# Tuning a nanobody against a bacterial dehydratase

The target is a putative pterin-4-alpha-carbinolamine dehydratase from Burkholderiales, possibly a single domain of the full protein. The site is a mostly helical surface, bordered by loops and beta strands.

Target sequence: MEGERAYTDSEIEVQLSELAGWSFRHGAIERTYAFRDYHDTIAFVNALAWMVHSEDHHPDLQVGYNRCAVRWNTHSVGGVSENDFVCAAKSDAVFARALG

Starting nanobody: QVQLQESGGGLVQAGGSLRLSCTTSGLTFKTYVISWFRQAPGEEREFVGAITSVGSITDYADSVKGRFTISRDNAKNTFYLQMNSLKTEDTAVYYCAAVVFSSDSTGPSKTYWGQGTQVTVSS

In silico complex, binder last:
């Protein structure tokens, strides 16, 4: 990926200060989305999977009955990159779209 | 408190253009997604497009890609939906909505809706 590098912890903190609901843990940025039921949870997972399929960059997911934790990092740089923050914002957009 | 108000709807001939506005309040220092939805008589509400507060990333429904553009004016706390090459199928009530995310990573998001504005495209 062009321009890709691992962000320092300080850079991550700055980026997260503007990205509510995302936190930095164990080498990744992560957020949990809540849903009404399992059907809506899986619909979000499928929509997210469709969005990331062509990107050759995918998150780690933990899927529950009515929640989905999403984690982004970039293994090729050994940490969190600019692309992970872009993908986090895209994940938020996928969630907002599913409300329609 | 978060509030949204749509404006700019009206009657326009097919092939024409119209710009809708979504004036917002209560979003300062928050993370959110602004979305446009529309609902035609007898149909389910349909996603039109969205813009993220961080990075201004846009997404559009296939039916409007290349014709509709979402933009923002931070000085006016306003988001725009520019609709070009309008078709009779675009006739609907258009709503803006904000999904506002909690600062708690496991906290619930909240969704706020505007009242809607009518767009009618005549042939």
């Amino acid at each position: 990926m062009e321009g890709e590098r691992a962000y320092t912890d300080s850079e991550i903190e700055v980026q997260l200060s503007e990205l509510a609901g995302w936190s930095f843990r164990h080498g990744a940025i992560e957020r949990t989305y809540a849903f009404r039921d399992y059907h809506d949870t899986i619909a979000f997972v499928n929509a997210l999977a469709w969005m990331v399929h062509s990107e050759d960059h995918h998150p780690d997911l933990q899927v529950g009955y009515n929640r989905c934790a999403v984690r982004w990092n970039t293994h090729s740089v050994g940490g969190v990159s600019e692309n992970d923050f872009v993908c986090a914002a895209k994940s938020d957009a996928v969630f907002a779209r599913a409300l329609g | 408190q978060v509030q949204l108000q749509e404006s700019g709807g009206g009657l326009v001939q097919a092939g024409g253009s119209l710009r809708l506005s979504c004036t917002t309040s209560g979003l300062t220092f928050k993370t959110y997604v602004i979305s446009w939805f529309r609902q035609a008589p007898g149909e389910e509400r349909e996603f039109v497009g969205a813009i993220t507060s961080v990075g201004s990333i846009t997404d559009y429904a296939d039916s409007v890609k290349g014709r509709f553009t979402i933009s923002r004016d931070n000085a006016k706390n306003t988001f725009y939906l520019q609709m070009n090459s309008l078709k009779t199928e675009d006739t609907a009530v258009y709503y803006c909505a904000a999904v506002v995310f909690s600062s708690d990573s496991t906290g619930p998001s909240k969704t706020y809706w505007g009242q809607g504005t009518q767009v009618t495209v005549s042939s």

Nothing here is measured at the bench: every structure and outcome is computed. A script picks the mutations, and each candidate is built on the running best and compared with it. Mutations always belong to the nanobody, whose binding loops are CDR1, CDR2 and CDR3. Numbering runs sequentially along each chain, without an antibody scheme.

## Candidate 1

Val99 to Glu and Gly107 to Ile add charge and bulk to CDR3. The starting nanobody has no reliable placement on the target, so its contacts are unknown. Computed binding goes down, and the candidate is also too uncertainly placed to show why.

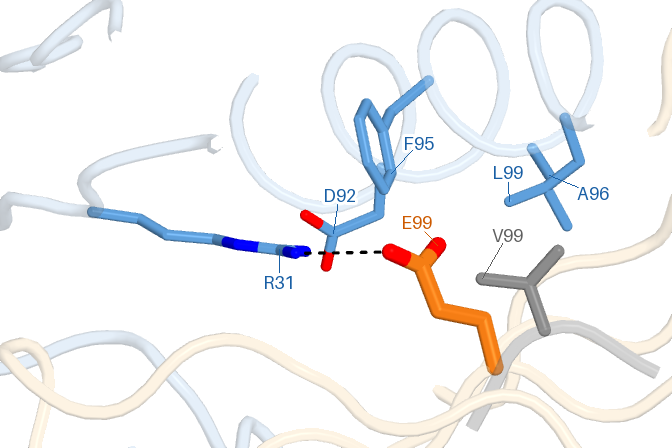
Val99 to Glu near target Arg31, Phe95 and Ala96, with the old side chain gray, the new one orange and target residues blue. Each close-up shows one of several predicted models, with close polar atoms joined by dashes; the text goes by what most predictions agree on, which may be fewer bonds.

## Candidate 2

Thr31 to Tyr in CDR1 and Val99 to Met in CDR3 replace small branched side chains with larger ones. The pair lowers computed binding, with no dependable contacts to interpret.

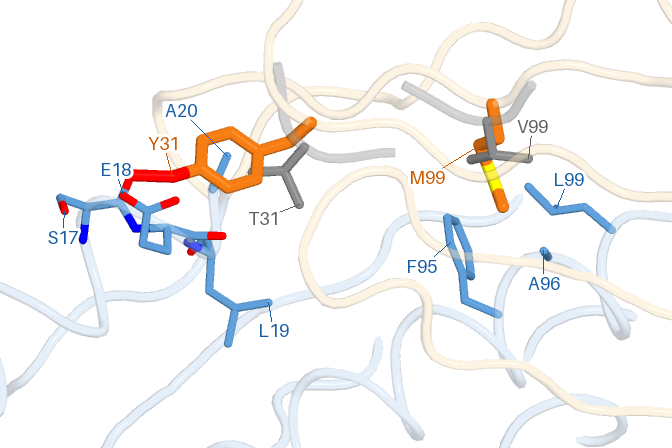
Thr31 to Tyr and Val99 to Met, with target Glu18, Ala20 and Phe95.

## Candidate 3

Phe101 to Asp and Thr111 to Lys put opposite charges into CDR3 and remove an aromatic ring. Computed binding falls, and the nanobody's position stays unresolved.

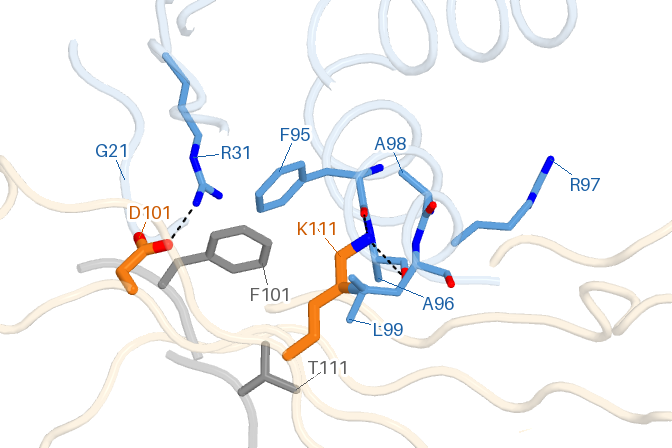
Phe101 to Asp and Thr111 to Lys, with target Arg31, Phe95 and Leu99.

## Candidate 4

Thr31 to Gln lengthens a polar side chain in CDR1, while Ser102 to Asp adds an acid to CDR3. Computed binding goes down, again without a trustworthy interface.

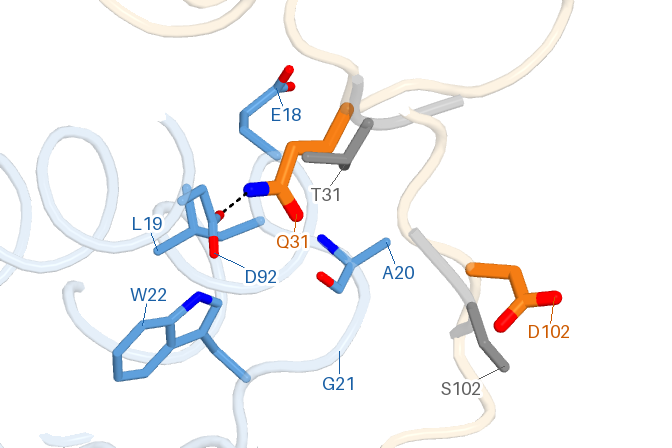
Thr31 to Gln and Ser102 to Asp, with target Glu18 through Trp22.

## Candidate 5

Ser102 to Tyr and Ser103 to Trp set two large rings side by side in CDR3. Computed binding drops. Aromatics can bury plenty of surface, but these find no clear place to do so.

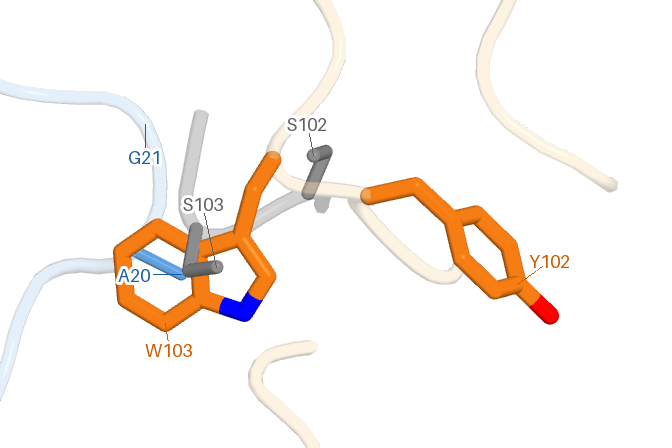
Ser102 to Tyr and Ser103 to Trp near target Ala20 and Gly21.

## Candidate 6

Ser103 to Tyr and Asp104 to Met make CDR3 more hydrophobic and remove a charge. Computed binding holds about level. The placement remains uncertain, and neither mutation is kept.

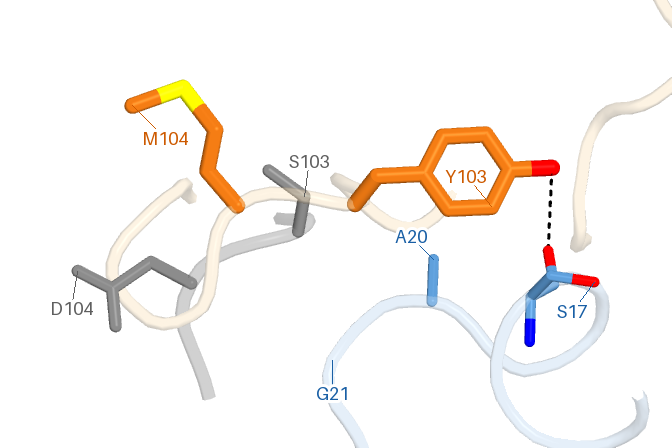
Ser103 to Tyr and Asp104 to Met, with target Ser17, Ala20 and Gly21.

## Candidate 7

In CDR3, Phe101 to Glu trades a ring for an acid, and Ser105 to Val removes a hydroxyl. Computed binding declines, with no settled interface to explain it. The starting nanobody is still the running best.

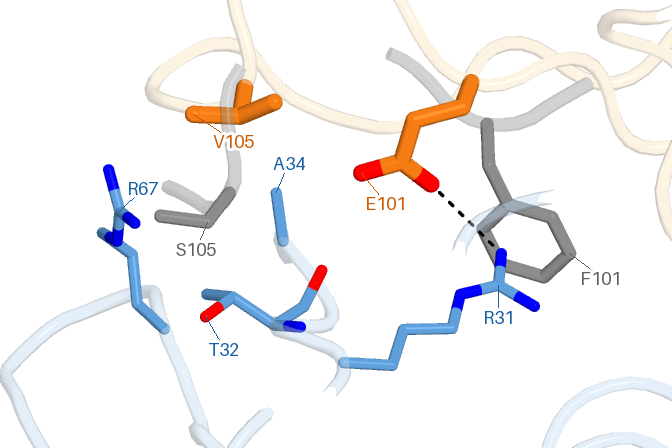
Phe101 to Glu and Ser105 to Val near target Arg31, Thr32 and Arg67, with the old binder overlaid on the new pose.

## Candidate 8

Val54 to Phe and Asp59 to Tyr bring two rings into CDR2, replacing residues with no known contacts. Computed binding goes up sharply, and this becomes the running best.

The nanobody now has a defined seat. Its Phe54 nestles among target Gln15, Glu18, Leu19, Phe85 and Ala89. Its Tyr59 lies against target Met51, Ala93, Val94 and Arg97, and hydrogen bonds to that arginine. The rings plausibly anchor CDR2 by covering two patches rich in nonpolar atoms, though their separate contributions are unknown.

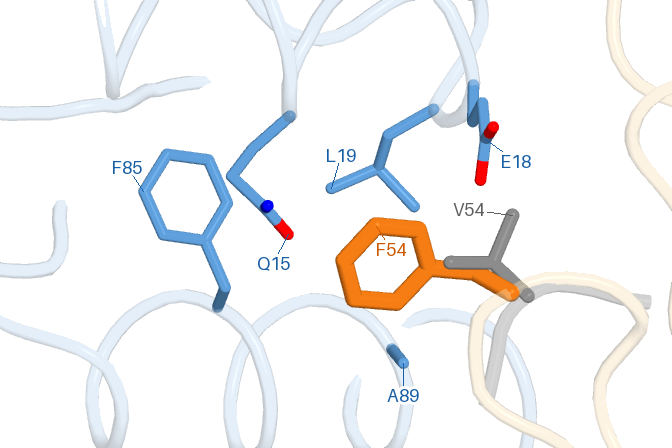
Val54 to Phe among target Gln15, Glu18, Leu19, Phe85 and Ala89.

## Candidate 9

Phe54 to Leu removes the ring beside target Leu19 and Phe85. Phe101 to Tyr adds a hydroxyl to a CDR3 ring that rests on target Arg31, Asp92 and Phe95. Computed binding plunges, and the defined placement disappears. Leucine may fill its patch poorly, or the hydroxyl may crowd its neighbours.

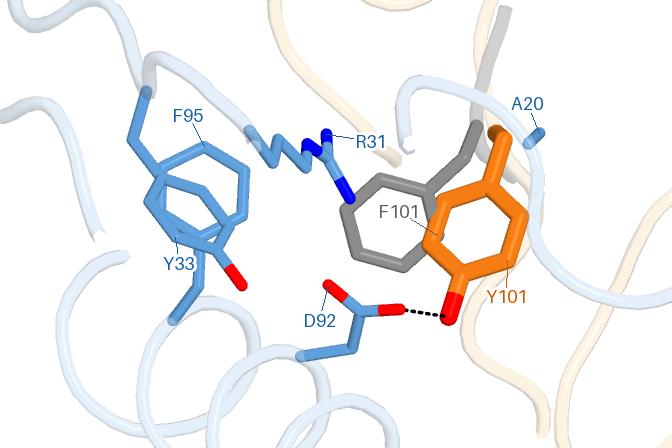
Phe101 to Tyr near target Arg31, Asp92 and Phe95.

## Candidate 10

Phe54 to Glu comes with Thr31 to Tyr. The threonine touches target Leu19 and Ala20 and hydrogen bonds to the backbone of Glu18 and Ala20. Computed binding goes far down, leaving no reliable contacts. Burying a charge near target Glu18 is probably costly, and tyrosine may be too long to reproduce threonine's bonds.

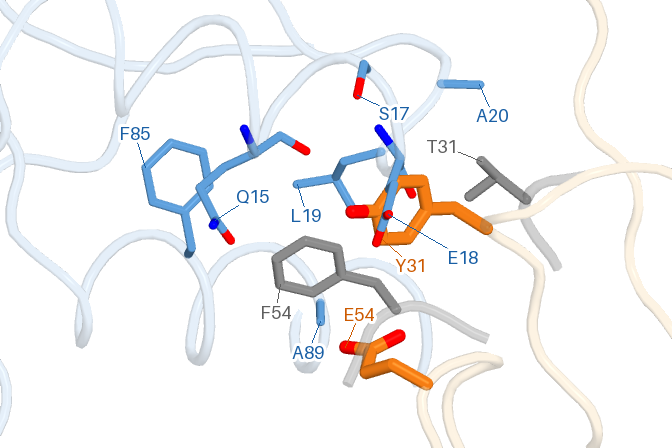
Thr31 to Tyr and Phe54 to Glu, overlaid on the earlier pose near target Glu18, Ala20 and Phe85.

## Candidate 11

Phe54 to Ile puts a branched side chain where the ring meets target Leu19 and Phe85. Val100 to Ile enlarges a CDR3 residue with no consistent target contact. The result is a steep fall in computed binding and an uncertain placement. Hydrophobicity alone may be insufficient at position 54, although Ile100 could also disturb its loop.

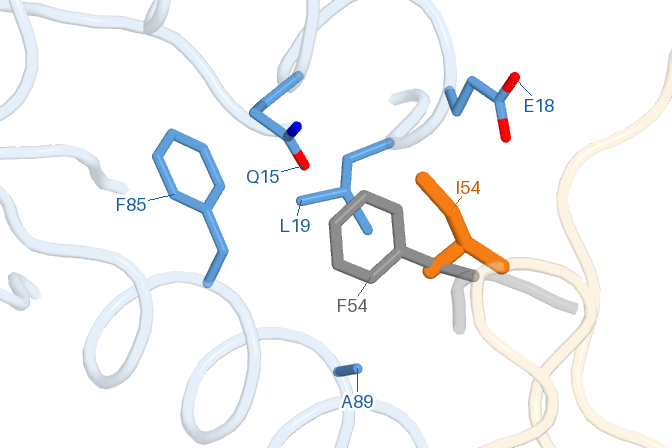
Phe54 to Ile with target Leu19, Phe85 and Ala89.

## Candidate 12

Phe54 to Tyr keeps a ring at that same patch and adds a hydroxyl. Ser109 to Gly trims a CDR3 residue that only grazes target Phe95 and Leu99. Computed binding drops heavily, and no clear arrangement emerges. The hydroxyl may be hard to bury, or glycine may loosen CDR3.

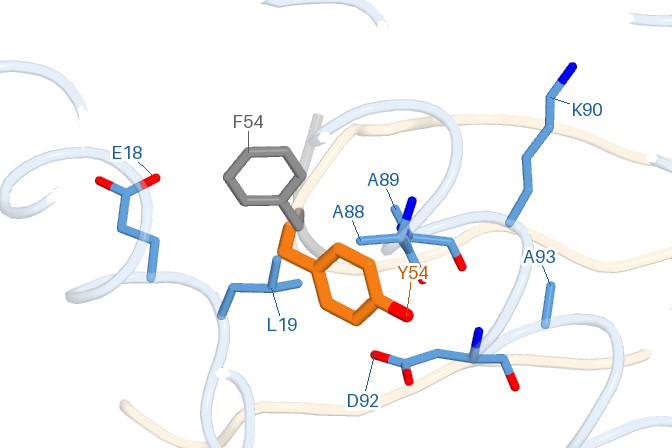
Phe54 to Tyr, overlaid on the earlier pose near target Glu18, Leu19 and Ala89.

## Candidate 13

Phe54 to Tyr is now paired with Ser109 to Met, lengthening the side chain that brushes target Phe95 and Leu99. Computed binding goes down by a wide margin.

Tyr54 hydrogen bonds to target Gln15 and touches Glu18, but lacks phenylalanine's contacts with Leu19, Phe85 and Ala89. Met109 leans on target Arg31 and Phe95, while binder Ser102 loses its backbone hydrogen bond with target Gly21. The hydroxyl may steer the ring away from the nonpolar patch, which would fit both Tyr54 candidates.

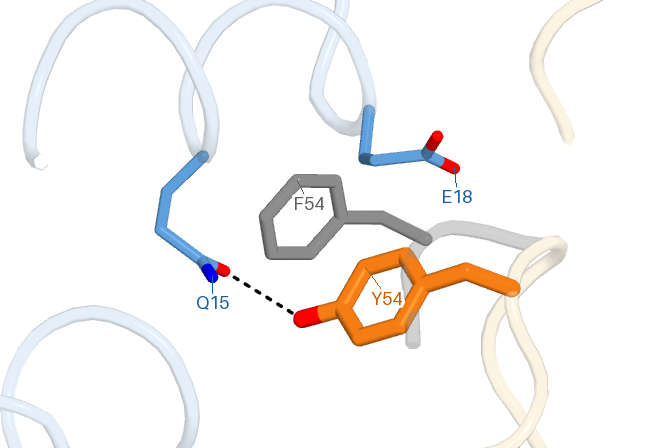
Phe54 to Tyr beside target Gln15 and Glu18, with the old binder overlaid on the new pose.

## Candidate 14

Phe54 to Leu again changes the residue facing target Leu19 and Phe85. Asp104 to Pro stiffens CDR3 where it lightly touches target Gly21 and Arg31. Computed binding falls sharply, and the placement becomes unreliable. Proline could distort the loop, but two losses sharing Leu54 suggest that the missing ring matters. Candidate 8 remains the running best.

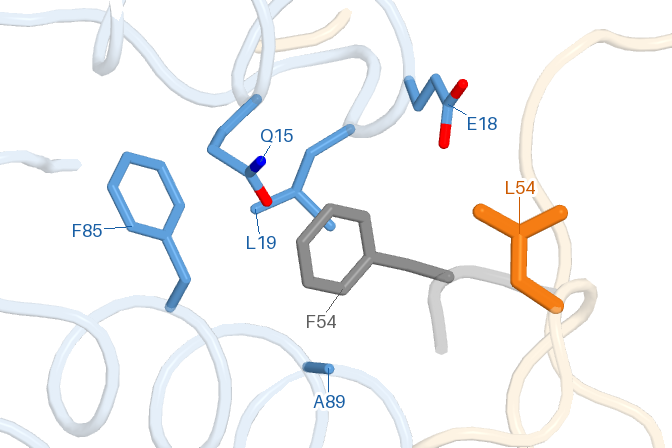
Phe54 to Leu, overlaid on the earlier pose near target Leu19, Phe85 and Ala89.

## Candidate 15

Gly55 to Leu adds a side chain at a CDR2 position without lasting target contact. Thr106 to Gly removes one in CDR3 that just reaches target Thr32 and Arg67. Computed binding rises, and both mutations join the running best.

Leu55 covers target Phe85 and Val86. Gly106 forms a backbone-to-backbone hydrogen bond with target Thr32, whose backbone also bonds to binder Ser105. Binder Ile57 takes over the contact with target Ala89 from Phe54, and the bond from Ser102 to target Gly21 is lost. Leucine probably extends the hydrophobic contact while glycine lets CDR3 approach the strand; either or both could account for the gain.

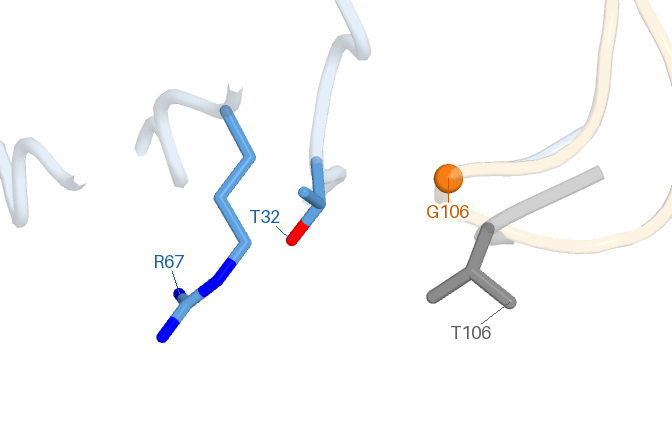
Thr106 to Gly beside target Thr32 and Arg67.

## Candidate 16

Ile57 to Val shortens a CDR2 side chain lying on target Val86, Ala89 and Lys90. Phe101 to Asn replaces the CDR3 ring against target Asp92 and Phe95 with a small amide. Computed binding goes up, and both are kept.

Val57 retains the same partners. Asn101 hydrogen bonds to target Arg31, Asp92 and the backbone of Ala20. Elsewhere, binder Lys30 meets target Glu18, binder Asp62 hydrogen bonds to target Trp50, and Ser102 regains its bond with target Gly21. A compact amide that both donates and accepts hydrogen bonds likely suits this polar spot, though Val57 may share the credit.

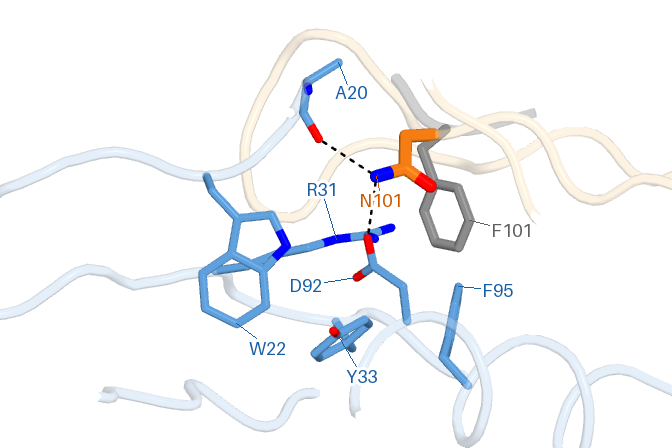
Phe101 to Asn among target Ala20, Arg31, Asp92 and Phe95.

## What this target wants

Candidate 16 is the best overall, with a confidently modelled interface and computed binding far above the start. It carries Val54 to Phe, Gly55 to Leu, Ile57 to Val, Asp59 to Tyr, Phe101 to Asn and Thr106 to Gly.

Final nanobody: QVQLQESGGGLVQAGGSLRLSCTTSGLTFKTYVISWFRQAPGEEREFVGAITSFLSVTYYADSVKGRFTISRDNAKNTFYLQMNSLKTEDTAVYYCAAVVNSSDSGGPSKTYWGQGTQVTVSS

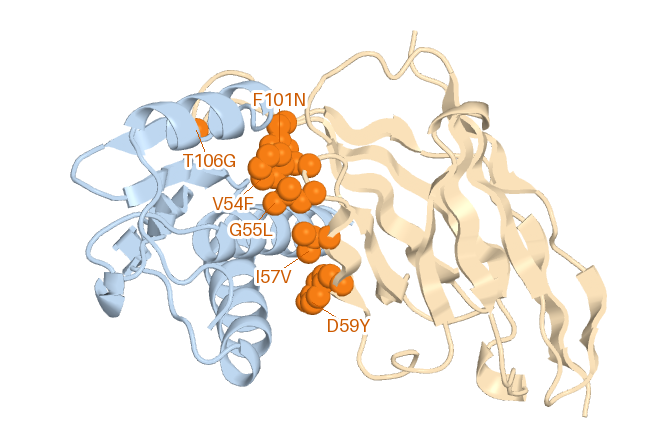
The final complex, with the target pale blue, the nanobody pale orange and side chains that differ from the start as orange spheres.

The predictions favor a hydrophobic CDR2 against the target's helices: phenylalanine at binder position 54, aliphatic side chains at 55 and 57, and tyrosine at 59 for both packing and a hydrogen bond. Along the target's loop and strand, they favor small residues that bond to backbone: Thr31, Asn101, Ser102, Ser105 and Gly106.

They argue most strongly against replacing Phe54, since every candidate with Leu, Ile, Glu or Tyr there loses heavily. Adding bulk or charge to CDR1 and CDR3 brings no gain in the combinations tried. Because all mutations come in pairs, these preferences for individual positions remain inferences.